A lone glutamate, the only acidic residue in a largely helical patch rich in leucines, marked the site we will be looking at. The target was a DUF5082 domain-containing protein from Actinomycetes, and the binder was an antibody Fv. Every structure and binding effect here was computed, not measured.

Here is the target: MHEQRILAQIRELEGVVHRLERVRDAVGEVDVQRLEDAGAGHWAGQRRVAFKTVFDEARSSHARISSEIGDAIGDCKSKQRALAGSINPLEHPLLSAEAYLIALN

And here is the starting design: VH: QVQLQQSGPRLVRPSQTLSLTCAISGDSVSSQGVAWSWIRQSPSRGLEWLGRTLYFQQWLNDYAVSVKSRITVNPDTSRNQFTLQLNSVTPEDTALYYCARFLLLSYAFDIWGQGTLVTVSS VL: QSALTQPASVSGSPGQSITISCTGTSSDFVNSNDVSWYQQHPDKAPKVLLYEVSRRASGVSSRFSGSKSGNTASLTISGLQAEDQADYHCSSRDEDSNPVFGGGTKLTVL

Backbone model:
Amino acid sequence: MHEQRILAQIRELEGVVHRLERVRDAVGEVDVQRLEDAGAGHWAGQRRVAFKTVFDEARSSHARISSEIGDAIGDCKSKQRALAGSINPLEHPLLSAEAYLIALN
Amino acid sequence: QVQLQQSGPRLVRPSQTLSLTCAISGDSVSSQGVAWSWIRQSPSRGLEWLGRTLYFQQWLNDYAVSVKSRITVNPDTSRNQFTLQLNSVTPEDTALYYCARFLLLSYAFDIWGQGTLVTVSS
Amino acid sequence: QSALTQPASVSGSPGQSITISCTGTSSDFVNSNDVSWYQQHPDKAPKVLLYEVSRRASGVSSRFSGSKSGNTASLTISGLQAEDQADYHCSSRDEDSNPVFGGGTKLTVL
Repeated sequence: MHEQRILAQIRELEGVVHRLERVRDAVGEVDVQRLEDAGAGHWAGQRRVAFKTVFDEARSSHARISSEIGDAIGDCKSKQRALAGSINPLEHPLLSAEAYLIALN
Repeated sequence: QVQLQQSGPRLVRPSQTLSLTCAISGDSVSSQGVAWSWIRQSPSRGLEWLGRTLYFQQWLNDYAVSVKSRITVNPDTSRNQFTLQLNSVTPEDTALYYCARFLLLSYAFDIWGQGTLVTVSS
Repeated sequence: QSALTQPASVSGSPGQSITISCTGTSSDFVNSNDVSWYQQHPDKAPKVLLYEVSRRASGVSSRFSGSKSGNTASLTISGLQAEDQADYHCSSRDEDSNPVFGGGTKLTVL
């Protein structure tokens, strides 16, 4: 049934969202500032400048990765809502109910 | 803690209506995201889903094709329960009847009533 | 109703691992993660073990695990214990998006 295919896509996207949320949590456990503080006292002169440069790049990459994960989750939820809206609620009220329950979760 | 308590007669004569009640404690029959379901079990058919009622913007019902012409599942918000009515029963309707809570997100029956053995016999 | 196919019985000795299969033939089953498993001891109501193929319900031992490949879902019980002797039912979504159950599998612990 076509509407079952739509619901399967919504549930597949929910699985992707859950995987992305786990990655976001793992990224969030990395405290980049604390790593910089831990390393700052071990280097001097030009080595300290090189360390700071690598750290600044790591901080920037960490922030970008976190933002991209959030954007990807938002895109998945937006797709789920569009898919849920494509189910005719008069013809398939129970599938529509299930689809919206997932999409708005 | 959510519990489902079943009640109803255990003997029904052929052609009569089987009526069972499932009382809910620890949850509401109108809770979002769940459906209140009836399932029966017999040696010849195993577990067989019969139907459900759920609230989403309005009360919705869905019934198994095999019983759709004879079944009604009704919520009762004032008593926090739901009922099964199965019309025109035959001995093939003899079974152990369960009510169960169905979680739409999980697509699974997480809480079951204790079961009611209903015999259809003259 | 389209049935899910399970073996009628399986057996194992304490400490062993056993696997119970659940096979569906519809494309909706192949493409779905809506598989749940129920344990039923004699004279008791079924109790949910797993949902979404492999997720354990609250309080369920990690000895119970699930998987699905193609048209077959599997329940695996490791470290088999006497109390695991019960009937096991799989459930999924049929072509009308209604719940459907397999025929059940009786597990005997020798």

Numbering runs sequentially along each chain and follows no antibody scheme. I will call binder residues heavy or light, so any residue without that label belongs to the target.

## Round 1: light D28N and E95S

Basically, light D28N with light E95S pushed predicted binding nowhere, and the start remained the running best. Light D28, in CDR-L1, had only grazed target Q4, whereas asparagine made a hydrogen bond to it, with no evident benefit. Light position 95, in CDR-L3, kept its backbone hydrogen bond to Q4, a kind of contact that can survive a new side chain.

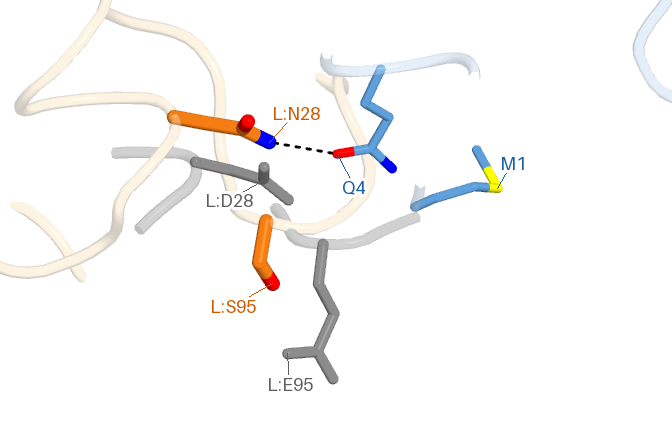
Light D28N and E95S are shown near M1 and Q4, with old side chains gray, new ones orange and target residues blue. Dashes in these pictures mark polar contacts in a single prediction; the text counts only contacts that most of the models share.

## Round 2: heavy L104N

With the running best as the baseline, heavy L104N sharply lowered predicted affinity and was dropped. This CDR-H3 leucine had made a backbone hydrogen bond to target R11. The variant could not be placed reliably, so we can only infer that a polar amide was a poor substitute for a hydrophobic side chain here.

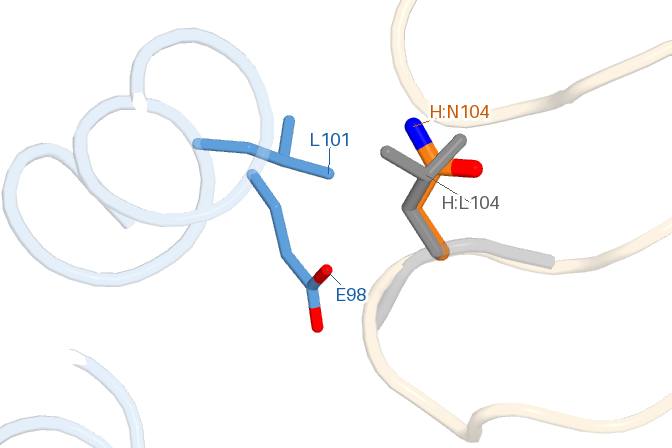
Heavy L104N is laid onto the earlier design's pose, beside target E98 and L101.

## Round 3: heavy Y107N and light R93K

Modeled engagement of the target by the variant with heavy Y107N and light R93K waned steeply, and neither change was kept. Light R93, in CDR-L3, had formed a salt bridge with our glutamate, target E98, despite lying near the positive R11. Heavy Y107, in CDR-H3, had just brushed both. No dependable pose emerged, and this round could not apportion the loss.

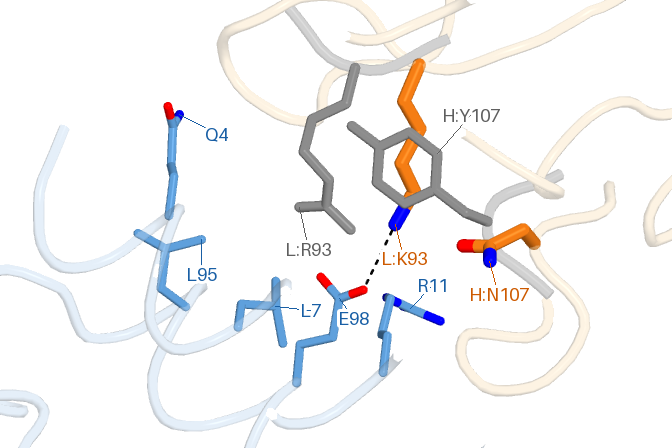
Heavy Y107N and light R93K appear with target residues including R11, L95 and E98.

## Round 4: light R93M

What was modeled in this case was light R93M, and it appeared to impair binding severely, so the arginine stayed. Methionine is long but uncharged, so it could neither repel target R11 nor form a salt bridge with E98. Its placement was uncertain, but the result suggested that the bridge was worth more than the repulsion cost.

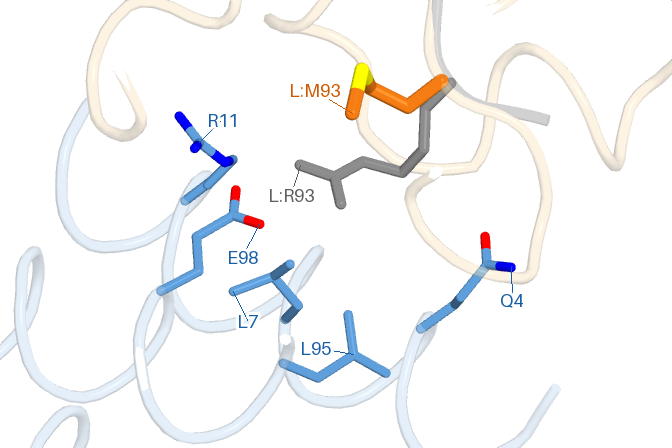
Light R93M is overlaid on the earlier design's pose, near target L7, R11 and E98.

## Round 5: heavy F56H

Introducing heavy F56H into the binder greatly increased its predicted affinity, and this became the running best. The phenylalanine, in CDR-H2, had rested against target A97. Histidine, a smaller ring with polar nitrogens, lay against S96, A97 and Y100 and hydrogen-bonded to S96.

The whole pose also shifted. Target L94 left heavy L54, L60 and D62 for heavy R52 and F102, while heavy D62 met P93. The gain may therefore have come from the new seating as much as from any single bond.

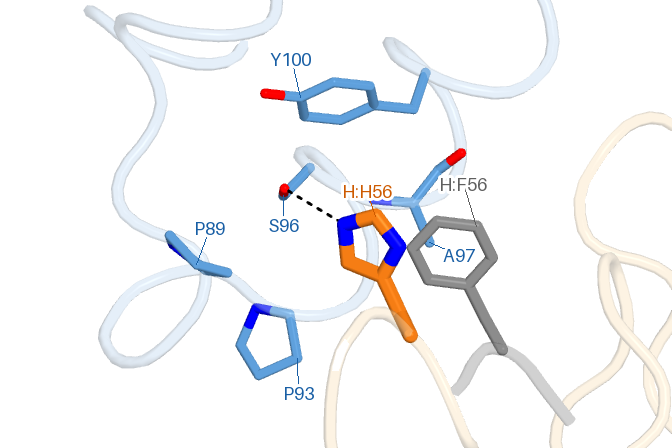
Heavy F56H is shown with target S96, A97 and Y100.

## Round 6: heavy H56N and light D96Y

Basically, heavy H56N with light D96Y pushed predicted binding far downward, and both were discarded. Asparagine held on to target A97 but lost S96 and Y100. In CDR-L3, light D96 had skimmed Q4, and tyrosine found no lasting partner. The lost histidine contacts were a plausible cause, although the tyrosine may have contributed.

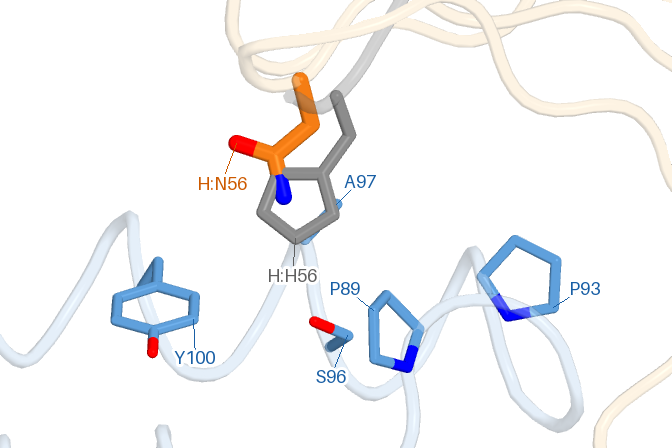
Heavy H56N appears beside target S96, A97 and Y100.

## Round 7: heavy L60W and L104S

Against the running best, heavy L60W with heavy L104S lowered computed affinity by a wide margin, so both leucines stayed. In the shifted pose, heavy L60 of CDR-H2 had covered target P89, L90 and P93, while heavy L104 had nestled among L94, A97, E98 and L101. The variant had no trustworthy placement. Tryptophan may have crowded one patch, serine may have left the other uncovered, or both.

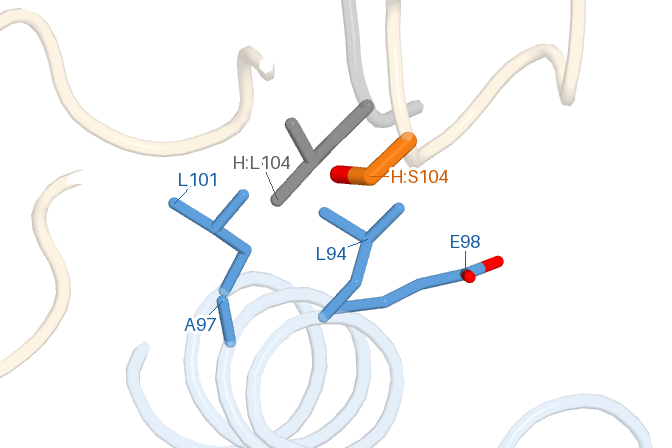
Heavy L104S is drawn among target L94, A97, E98 and L101.

## Round 8: light R93K and S97F

Predicted engagement by the variant with light R93K and S97F fell away sharply, and the running best stood. Lysine kept the positive charge, yet lost the salt bridge to target E98 and made no stable contact. Heavy L104 lost touch with E98 too. In CDR-L3, light F97 still met L95 but traded serine's hydrogen bond to Q4 for packing. Neither change was isolated, but arginine's reach and forked tip may have mattered beyond its charge.

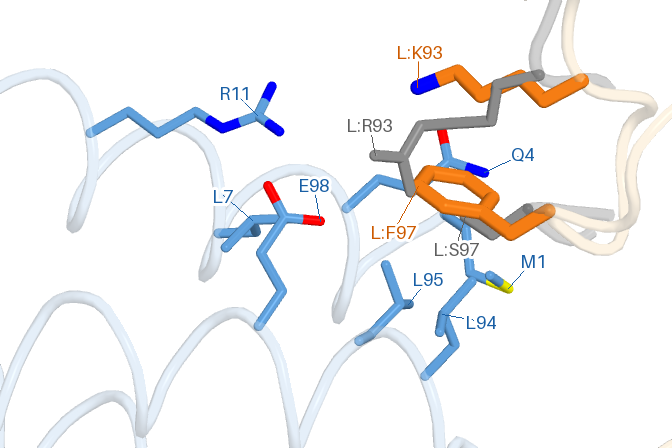
Light R93K and S97F are shown with target Q4, R11, L95 and E98.

## Round 9: heavy L60A

What was modeled here was heavy L60A, and it appeared to leave binding essentially unaffected. It was not carried forward. Alanine retained target P93 but gave up P89 and L90, and heavy D62 slipped off P93. Meanwhile heavy Q57 picked up P89 and heavy Q58 picked up L90, so the neighbors may have compensated for the shorter side chain.

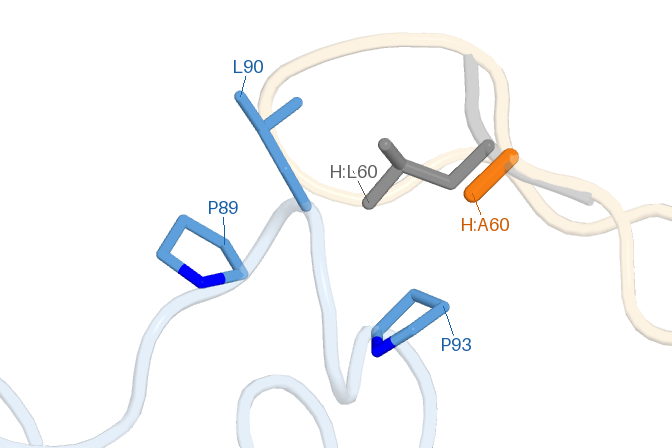
Heavy L60A appears next to target P89, L90 and P93.

## Round 10: heavy G33M and F102V

Introducing heavy G33M and F102V left predicted affinity about the same, and neither was adopted. In CDR-H1, methionine only grazed target L101, as glycine had. In CDR-H3, the smaller valine lost phenylalanine's contact with L94, which heavy L54 took up. Heavy L104 also lost A97 and E98, and light S97 its hydrogen bond to Q4. The contacts did not explain why this cost so little.

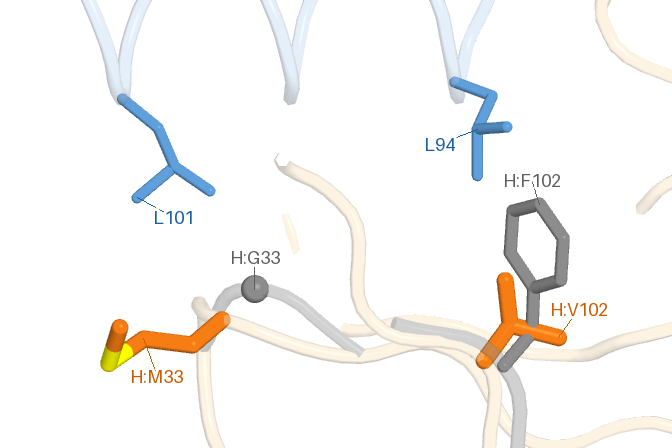
Heavy G33M and F102V are drawn with target L94 and L101.

## Round 11: heavy L104I and Y107F

Basically, heavy L104I with heavy Y107F pushed predicted binding upward, giving a new running best. Isoleucine kept leucine's contacts with target L94, E98 and L101, though not A97. Heavy Y107 had merely brushed L94 and E98, whereas phenylalanine, lacking the hydroxyl, settled against L94. A closer hydrophobic fit around that leucine was a reasonable reading, with the credit going to the pair.

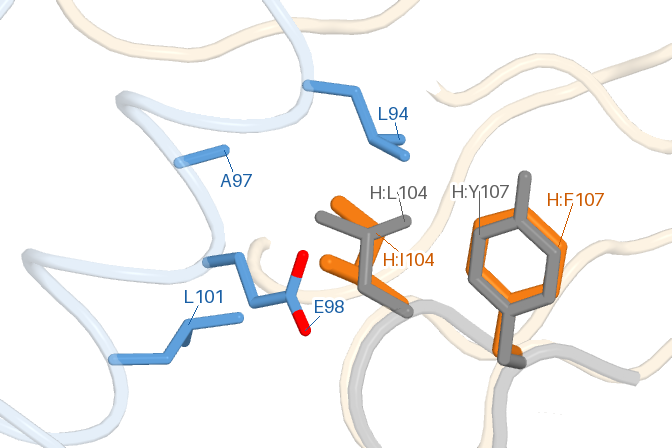
Heavy L104I and Y107F are shown against target L94, A97, E98 and L101.

## Round 12: heavy F102L

With that running best as the baseline, heavy F102L kept predicted affinity about level and was not retained. Leucine touched target L94 as phenylalanine had, suggesting that an aromatic ring was unnecessary there. Elsewhere, light V30 reached Q4, and light S97 moved from L95 to L94.

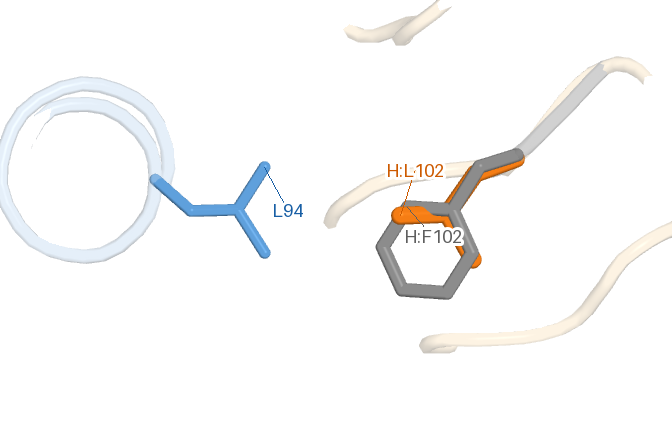
Heavy F102L appears beside target L94.

## Round 13: heavy H56T and light S97Q

Modeled engagement by the variant with heavy H56T and light S97Q persisted roughly unchanged, and the running best stayed. Threonine lost histidine's hydrogen bonds to target S96 and the A97 backbone, but still lay against A97 and Y100. The longer light Q97 reached L94 as well as L95, and among other adjustments heavy Q57 met Y100.

So those hydrogen bonds looked dispensable, at least in this combination. Notice that histidine and threonine both reached Y100, while phenylalanine and asparagine did not, which hinted that this contact mattered.

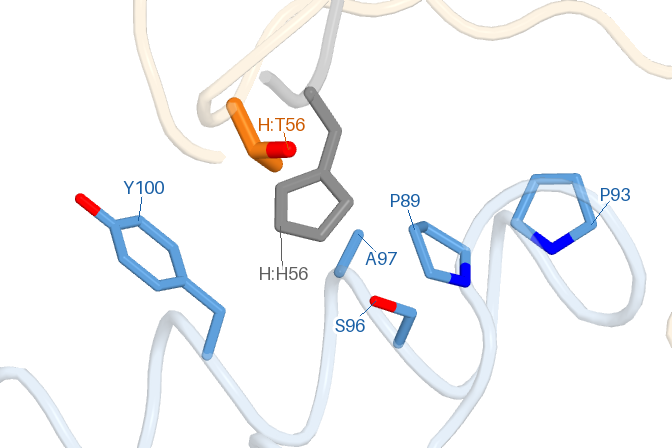
Heavy H56T is drawn with target S96, A97 and Y100.

## Round 14: light E95S

What was modeled this time was light E95S alone, and it appeared to make little difference to binding, so glutamate stayed. The backbone hydrogen bond to target Q4 survived again, apparently needing neither the length nor the charge of that side chain.

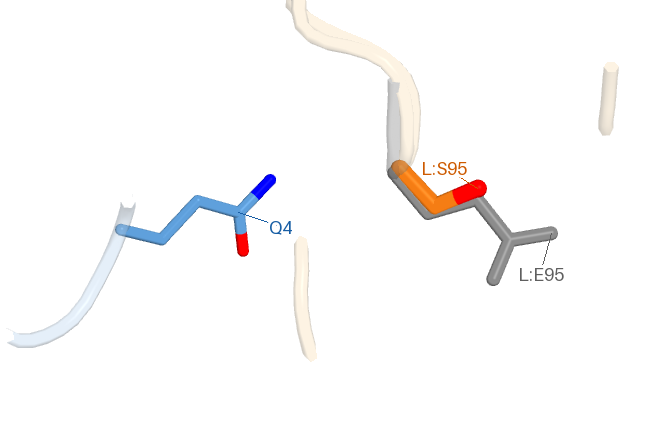
Light E95S is shown next to target Q4.

## Round 15: heavy G33M

Introducing heavy G33M alone left computed affinity about where it was, and glycine was kept. Either residue only skirted target L101, so the added bulk seemed to find room without finding a use. Light D94 gained a backbone hydrogen bond to Q4, while heavy H56 lost its bond to the A97 backbone and heavy L60 let go of L90.

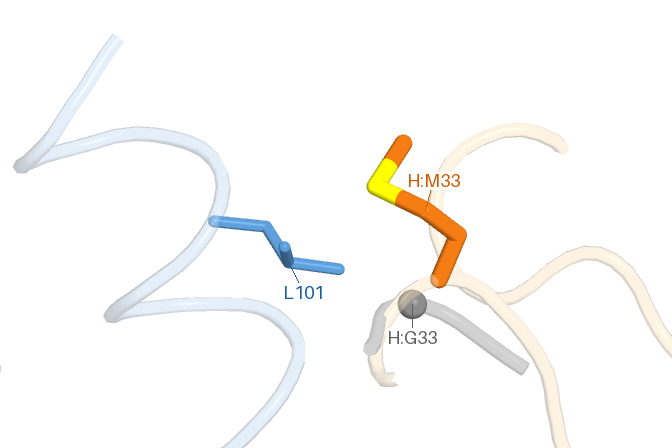
Heavy G33M appears near target L101.

## Round 16: light D94Q and S97T

Basically, light D94Q with light S97T moved predicted binding neither way, and the pair was set aside. Light D94, in CDR-L3, had faintly touched target Q4, and glutamine made no consistent contact. Threonine, with its extra methyl group, met L94 as well as L95. Light D96 also gained L95, while heavy L54 lost P93.

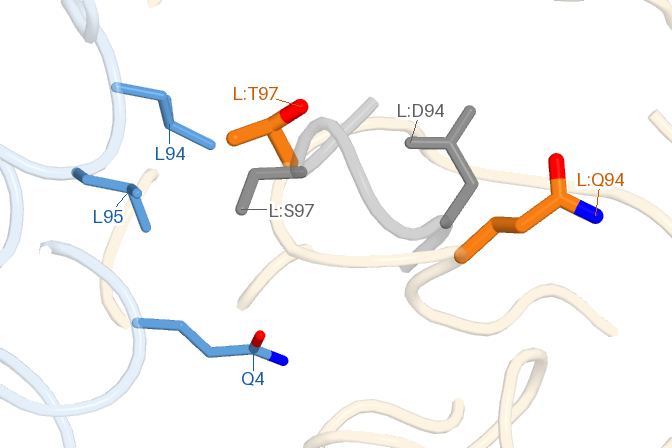
Light D94Q and S97T are drawn with target Q4, L94 and L95.

## What the predictions favored

The overall best was the round 11 design, carrying heavy F56H, L104I and Y107F. It was predicted to bind far better than the start, with an interface modeled at moderate confidence.

Here is its sequence: VH: QVQLQQSGPRLVRPSQTLSLTCAISGDSVSSQGVAWSWIRQSPSRGLEWLGRTLYHQQWLNDYAVSVKSRITVNPDTSRNQFTLQLNSVTPEDTALYYCARFLILSFAFDIWGQGTLVTVSS VL: QSALTQPASVSGSPGQSITISCTGTSSDFVNSNDVSWYQQHPDKAPKVLLYEVSRRASGVSSRFSGSKSGNTASLTISGLQAEDQADYHCSSRDEDSNPVFGGGTKLTVL

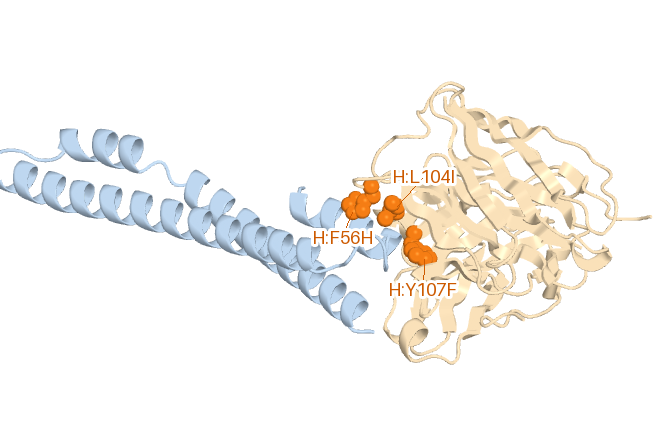
The whole final complex is shown with the target pale blue, the binder pale orange and the side chains that differ from the start as orange spheres.

So what did this target want? The predictions favored arginine at light 93, paired with target E98. They favored hydrophobic CDR-H3 side chains along target L94, L101 and I102, best supplied by heavy I104 and F107 together, alongside the unchanged heavy L105. At heavy 56 they favored a side chain reaching both A97 and Y100, with histidine the best supported and threonine comparable in one paired change.

Heavy 33, 60 and 102 and light 28, 94, 95 and 97 each accepted some substitution without a clear predicted gain. The changes to avoid were methionine at light 93 and asparagine at heavy 104. Lysine at light 93, serine at heavy 104 and asparagine at heavy 56 or 107 were also suspect, as were bulky aromatics at heavy 60, light 96 and light 97, though each of these was seen only as half of a pair.